Researcher: The target is a phage head-tail adapter protein from Coriobacteriia: MQGEQVTVIRRTAKRDELGEPAGFTEEREQVENVVVYPGATADLAASRPEGVTVAFTLCFPKSYEGELRGCSVLVRGVEHKVVGDPQRYAPENTPGDWNLTAEVSRTDG

The starting binder is a nanobody, numbered sequentially along its chain: EVQLVESGGGVVQPGGSLRLSCVASRISSRLPFMAWYRQTPGNQRDWLATILYPGAASYADSVKGRFTVSRDNAKNTVYLQMNSLRPEDTALYYCRDAGGGYWGQGTLVTVSS

Computed backbone of the complex, before any changes:
Amino acid sequence: MQGEQVTVIRRTAKRDELGEPAGFTEEREQVENVVVYPGATADLAASRPEGVTVAFTLCFPKSYEGELRGCSVLVRGVEHKVVGDPQRYAPENTPGDWNLTAEVSRTDG
Amino acid sequence: EVQLVESGGGVVQPGGSLRLSCVASRISSRLPFMAWYRQTPGNQRDWLATILYPGAASYADSVKGRFTVSRDNAKNTVYLQMNSLRPEDTALYYCRDAGGGYWGQGTLVTVSS
Repeated sequence: MQGEQVTVIRRTAKRDELGEPAGFTEEREQVENVVVYPGATADLAASRPEGVTVAFTLCFPKSYEGELRGCSVLVRGVEHKVVGDPQRYAPENTPGDWNLTAEVSRTDG
Repeated sequence: EVQLVESGGGVVQPGGSLRLSCVASRISSRLPFMAWYRQTPGNQRDWLATILYPGAASYADSVKGRFTVSRDNAKNTVYLQMNSLRPEDTALYYCRDAGGGYWGQGTLVTVSS
């Protein structure tokens, strides 16, 4: 209700018989009820001018159990890359529906 | 070490509104999970609302639609807007850093005619 649907994409590198790169396998998972916020303010952008501009901060619901490190996320049809290794809070002390905050950046640069 | 200070409690008539504030200090970084609870004498503290940085909010059924939690991340402050107050909302209201387990001192809300 409060959130929107996003798609989490995990790509795993494939290697041929010689250990050389041979493309990717791709797994996609639709995740409901993700709350999407505008990314970091301009005040924080000075530390990420060239490699990372945070487009959105996402709050994932407790029902999502996947790991986000290294994944991409489609937000409103546009692919973004998960920044860092978002960590989930322990559910026993965190009442409410969301327990995982992740920053994502555009991949077009 | 974290210090949480609630304010904004007071006496209000049924149907009225109040806005509570919780200011966090003595912190080294943003507190990601903040929550509101309330307590009547002789009872355990009841969870009311939680807000996950930067703003995802969850509510107990008893207050959904009447209470709104929000946060001003620049001020390390969390708010509880309470509308359509009823006598059964009379309680001591606490904010909590749910991630670290710290509690504020509470602010008293009395709803009576």

Modeller: All structures and binding outcomes here are computer predictions, not measurements.

Researcher: In the binder's CDR2, Tyr53 makes a backbone hydrogen bond to target Thr101, while Ser58 touches target Gly96 and hydrogen-bonds to the backbone of Asp97. Will the target be bound less tightly after Tyr53→Arg + Ser58→Asp?

Modeller: Yes, less tightly, by prediction, so the starting design remains the template. No reliable binding arrangement emerges. Aspartate may be repelled by target Asp97, but either mutation could be responsible.

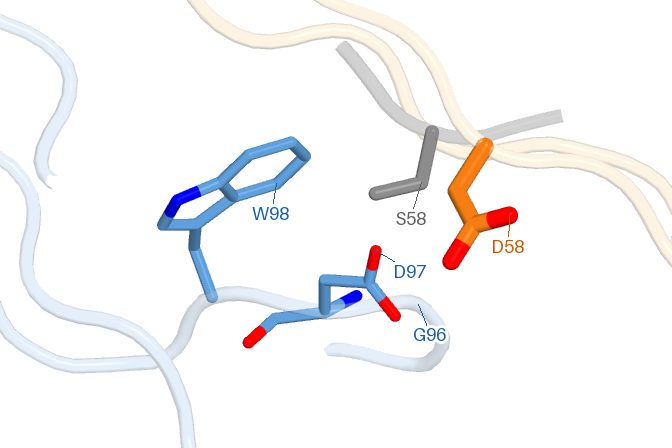
Ser58→Asp, with the old side chain gray, the new one orange, and target Gly96, Asp97 and Trp98 blue. In every panel, a dashed line is a polar contact in that particular model; a bond that most other predictions lack is treated as absent in the text.

Researcher: Binder Leu52 nestles among target Cys59, Tyr89, Trp98 and Asn99. Which way does Leu52→Pro + Ser58→Glu shift affinity?

Modeller: Sharply downward, in the prediction, with no dependable pose. Proline probably gives up hydrophobic contact and strains the loop, though glutamate may contribute.

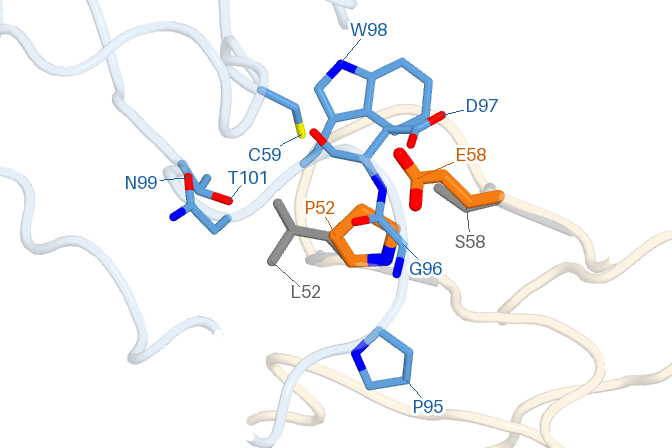
Leu52→Pro + Ser58→Glu overlaid on the template pose, near target Cys59, Asp97 and Trp98.

Researcher: Binder Arg96, in CDR3, only grazes target Asn93. What would you expect from Ser58→Phe + Arg96→Ser?

Modeller: Expect much weaker binding. The binder's placement becomes uncertain. Phenylalanine cannot supply serine's side-chain hydrogen bond, a plausible cost, but losing arginine could matter too.

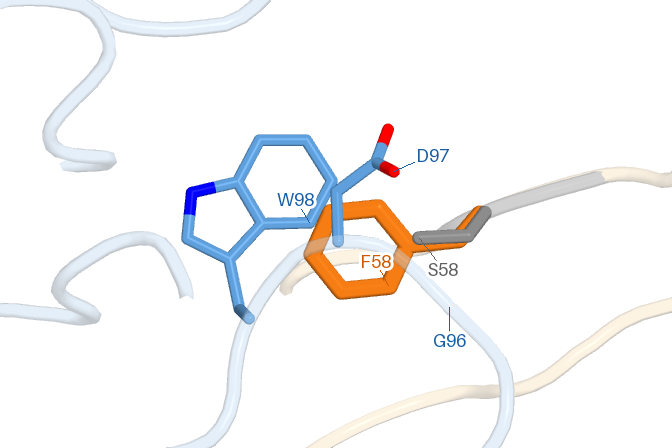
Ser58→Phe overlaid on the template pose, beside target Gly96, Asp97 and Trp98.

Researcher: Binder Ala56, in CDR2, sits against target Val35, Cys59 and Trp98, its backbone hydrogen-bonded to Tyr37. Give me a call on Ala56→Phe: keep, cut or indifferent?

Modeller: Cut; predicted binding worsens greatly, and no convincing complex forms. The hydrophobic hollow that accepts a methyl group probably has no room for a ring.

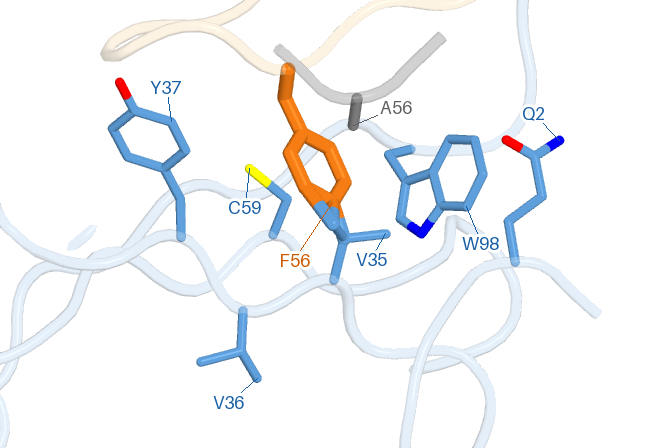
Ala56→Phe among target Val35, Tyr37, Cys59 and Trp98.

Researcher: Binder Pro32, in CDR1, rests on target Tyr89. Binder Thr50 touches target Pro95 and hydrogen-bonds to its backbone. Does Pro32→Trp + Thr50→Tyr raise, lower or preserve binding?

Modeller: It lowers predicted binding and leaves the new contacts unresolved. Two large rings may crowd the interface, and threonine's hydrogen bond is probably lost.

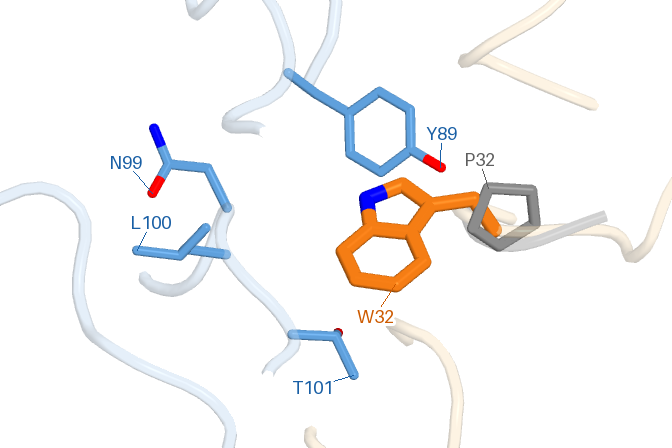
Pro32→Trp overlaid on the template pose, near target Tyr89 and Asn99.

Researcher: Binder Pro54 lies against target Tyr37 and Thr57, and binder Ala98 just brushes target Asn93. Does Pro54→Gln + Ala98→Leu lose or gain affinity relative to the template?

Modeller: It loses predicted affinity, without a clear pose. Proline's rigidity may hold the CDR2 turn in shape, although its loss cannot be separated from the added bulk in CDR3.

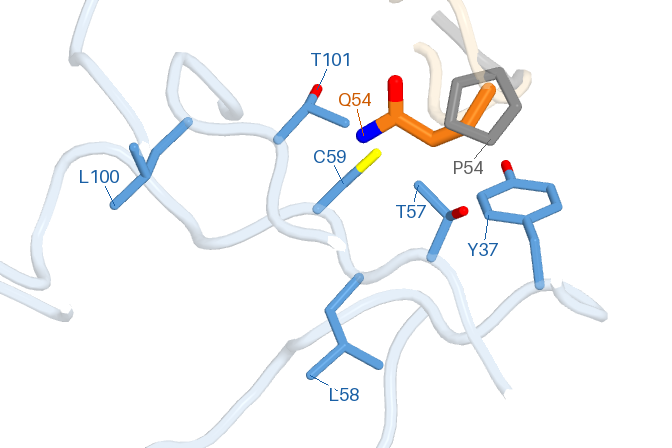
Pro54→Gln overlaid on the template pose, near target Tyr37 and Thr57.

Researcher: The backbone of binder Gly55 hydrogen-bonds to target Tyr37. Will the target be held less tightly after Gly55→Leu + Ser58→Glu?

Modeller: Yes, far less tightly, as modelled, and the binder finds no settled position. The turn may need glycine's backbone freedom, while glutamate again brings negative charge near target Asp97.

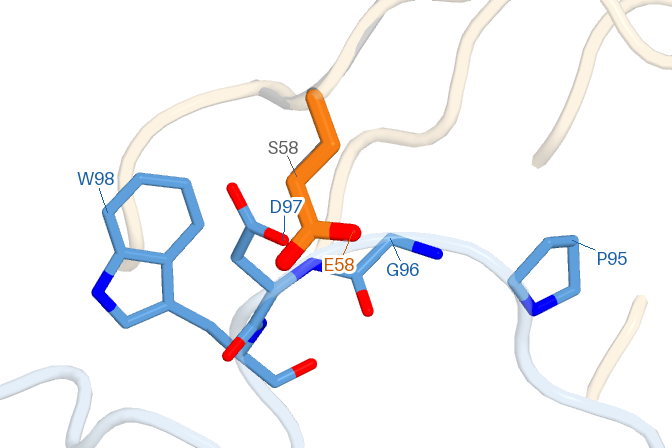
Ser58→Glu overlaid on the template pose, beside target Gly96 and Asp97.

Researcher: Back at the binder alanine facing target Val35, Cys59 and Trp98, predict how Ala56→Lys shifts affinity.

Modeller: Downward; predicted affinity drops steeply. There is no trustworthy pose, but lysine seems too long for this hollow, and burying its charge would be costly.

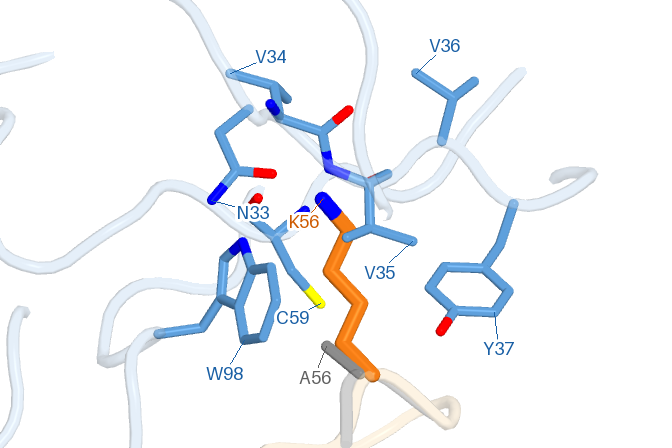
Ala56→Lys overlaid on the template pose, among target Val35, Cys59 and Trp98.

Researcher: What would you expect from Ala56→Tyr in that same hollow?

Modeller: Expect far weaker binding, again with no well-defined complex. Nonpolar, charged and polar aromatic replacements all fare badly on their own, which points to size as the shared problem.

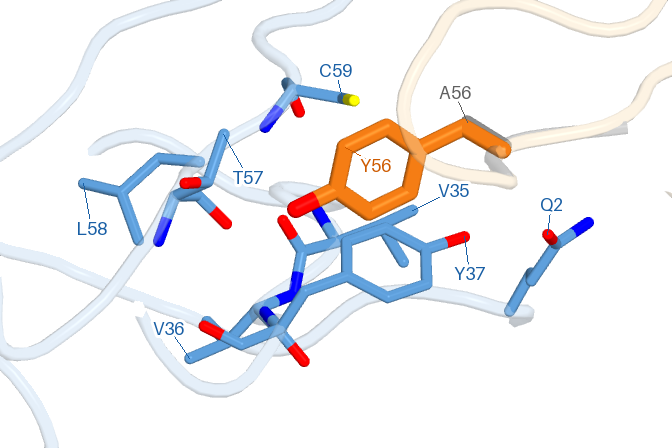
Ala56→Tyr overlaid on the template pose, near target Val35, Tyr37 and Cys59.

Researcher: Binder Pro32 touches target Tyr89, whereas binder Gly99, in CDR3, has no consistent partner. Keep, cut or indifferent on Pro32→Leu + Gly99→Glu?

Modeller: Keep; predicted binding improves, and this design becomes the template. Both Leu32 and Glu99 lie against target Tyr89. Leucine and the carbon stretch of glutamate may cover that ring more fully, though neither can take the credit alone.

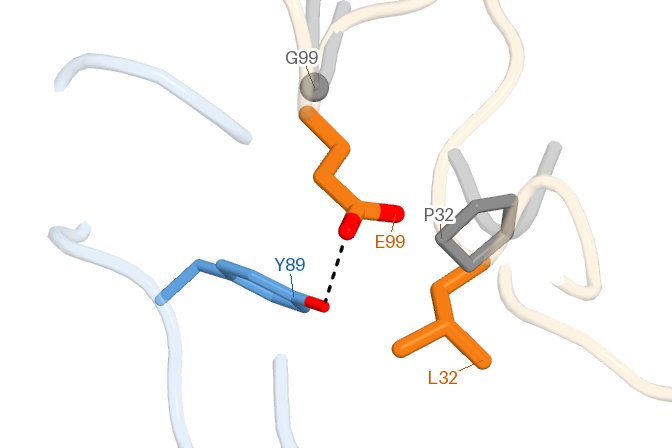
Pro32→Leu + Gly99→Glu around target Tyr89.

Researcher: In this template, binder Arg30 in CDR1 forms a salt bridge with target Glu103, and binder Ser58 still bonds to target Asp97. Does Arg30→Trp + Ser58→Leu raise, lower or preserve binding?

Modeller: It lowers computed binding greatly, leaving no credible pose. Tryptophan cannot keep the salt bridge, nor leucine the hydrogen bond, and either loss might explain the drop.

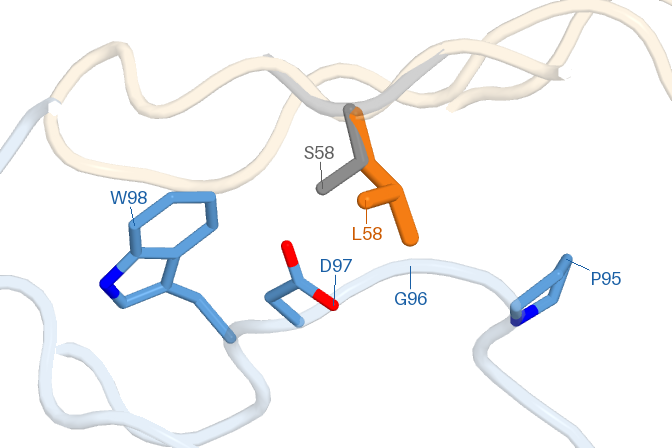
Ser58→Leu overlaid on the template pose, beside target Gly96 and Asp97.

Researcher: Binder Phe33, in CDR1, now leans on target Thr94, and binder Ala56 occupies its usual hollow. Does Phe33→Gln + Ala56→Leu lose or gain affinity?

Modeller: It loses a great deal of predicted affinity, and its contacts cannot be assigned. Leucine likely overfills the hollow like the other large residues; removing the aromatic ring may add to the damage.

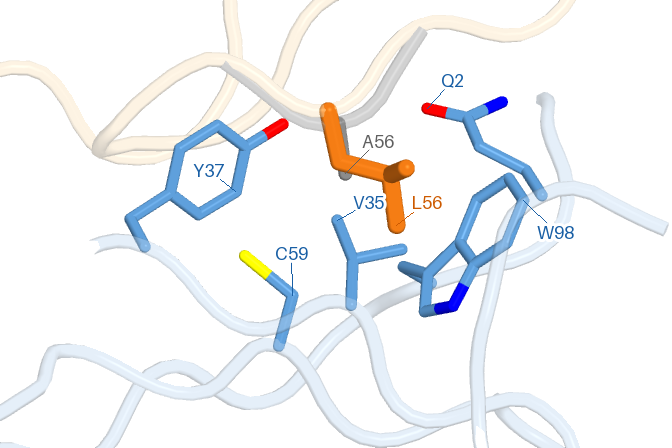
Ala56→Leu overlaid on the template pose, among target Val35, Cys59 and Trp98.

Researcher: Will binding be less tight after Phe33→Tyr alone, at that contact with target Thr94?

Modeller: No, it is predicted to be tighter, and this becomes the template. Tyr33 rests against target Tyr89. Adding a hydroxyl preserves the ring and may seat it better against this aromatic neighbour; no new hydrogen bond is evident.

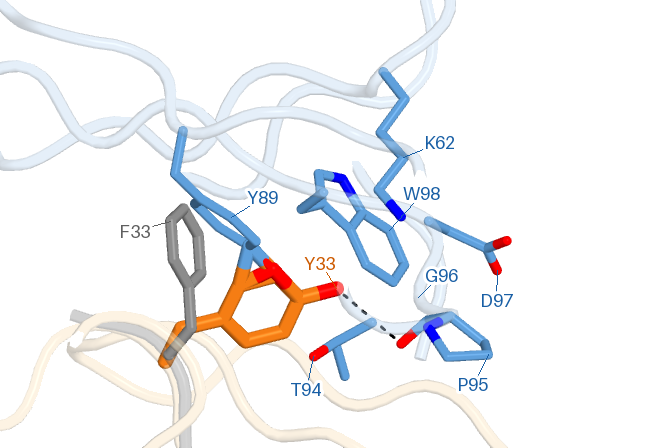
Phe33→Tyr near target Tyr89, Thr94 and Trp98.

Researcher: Binder Tyr33 meets target Tyr89, while binder Tyr53 touches target Thr41 and keeps its backbone bond to Thr101. In which direction does Tyr33→Val + Tyr53→Met move affinity?

Modeller: Far downward, by prediction, with the docking left uncertain. Valine may be too short to reach target Tyr89, and flexible methionine may be a poor substitute for a flat ring.

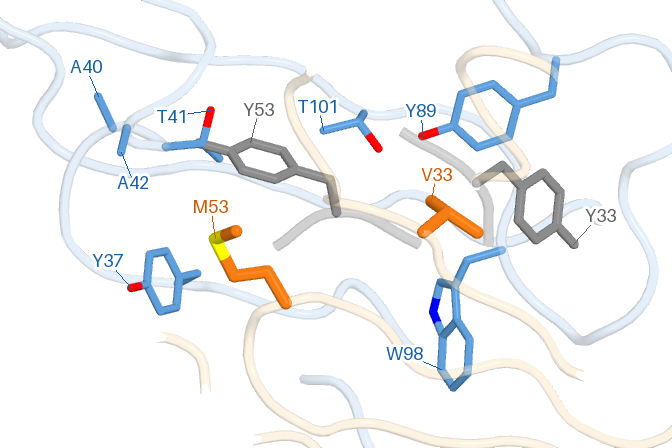
Tyr33→Val + Tyr53→Met with target Thr41, Tyr89 and Thr101.

Researcher: Neither binder Ser29 in CDR1 nor binder Gly101 in CDR3 makes lasting contact with the target. What would you expect from Ser29→Tyr + Gly101→Asn?

Modeller: Expect much stronger binding; this design becomes the template. Neither new residue consistently touches the target, so the contacts do not explain the gain. An effect on loop shape is possible, but only a guess.

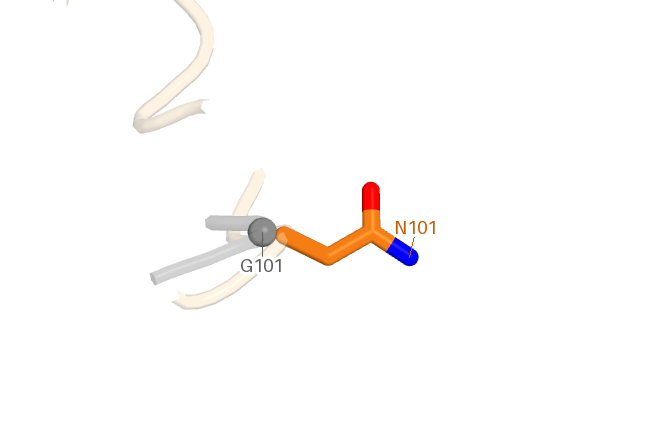
Gly101→Asn, with no target residue close enough to draw.

Researcher: Binder Tyr53 now lies against target Thr41 and Thr101, retaining its backbone bond, and binder Ala57 skims target Gln2 and Trp98. What is your call on Tyr53→Glu + Ala57→Gly?

Modeller: Cut; modelled binding is far worse. The binder adopts a different pose, with Glu53 against target Thr107 and Gly57 lacking a stable partner. Losing the ring while loosening the backbone may unseat CDR2.

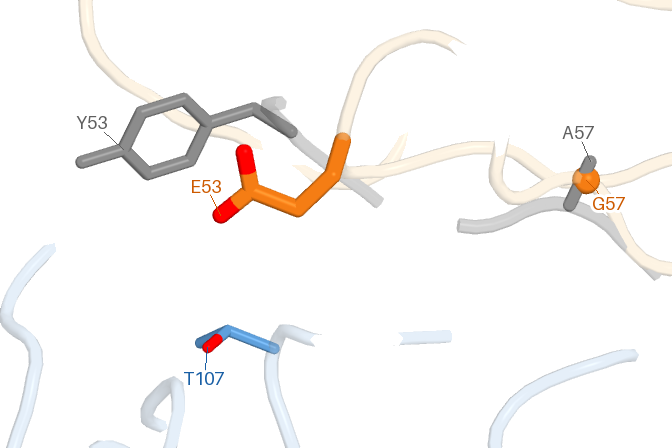
Tyr53→Glu + Ala57→Gly near target Thr107, with the old binder overlaid on the new pose.

Researcher: Which design is best overall?

Modeller: The one carrying Ser29→Tyr + Pro32→Leu + Phe33→Tyr + Gly99→Glu + Gly101→Asn. It has a confidently modelled interface and is predicted to bind far better than the start: EVQLVESGGGVVQPGGSLRLSCVASRISYRLLYMAWYRQTPGNQRDWLATILYPGAASYADSVKGRFTVSRDNAKNTVYLQMNSLRPEDTALYYCRDAEGNYWGQGTLVTVSS

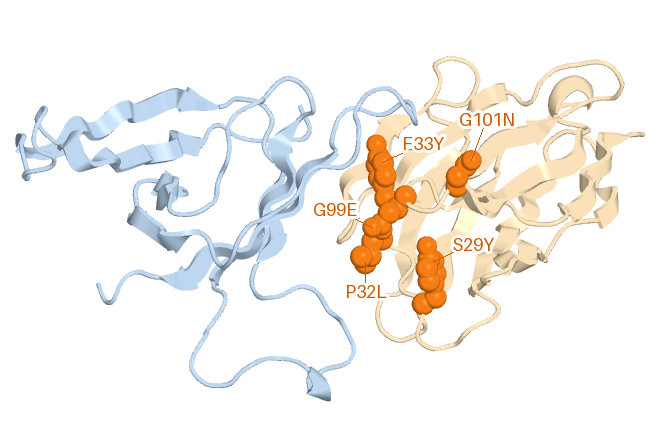
The whole final complex, target pale blue and binder pale orange, with side chains that differ from the start as orange spheres.

Researcher: What does this target want from a binder?

Modeller: The predictions favor leaving CDR2 intact at the centre of the interface. Hydrophobic Leu52 and small Ala56 share the patch around target Cys59 and Trp98. Aromatic Tyr53 covers target Thr41 and Thr101, while the compact Pro54–Gly55 turn meets target Tyr37. The short hydroxyl side chains of binder Thr50 and Ser58 bond to the target backbone at Pro95 and Asp97.

Beside that core, they favor covering target Tyr89, with tyrosine at binder position 33 and the Leu32 and Glu99 pair. In the best design, binder Arg96 also hydrogen-bonds to target Asn93 and Thr94, and framework Trp47 rests on target Pro95. Binder Tyr29 and Asn101 are favored as a pair, for unclear reasons.

The clearest thing to avoid is a large side chain at binder position 56. Every design replacing Ser58 or Tyr53, or removing the ring at position 33, also has weaker predicted binding, but each carries a second mutation, so those warnings are less certain.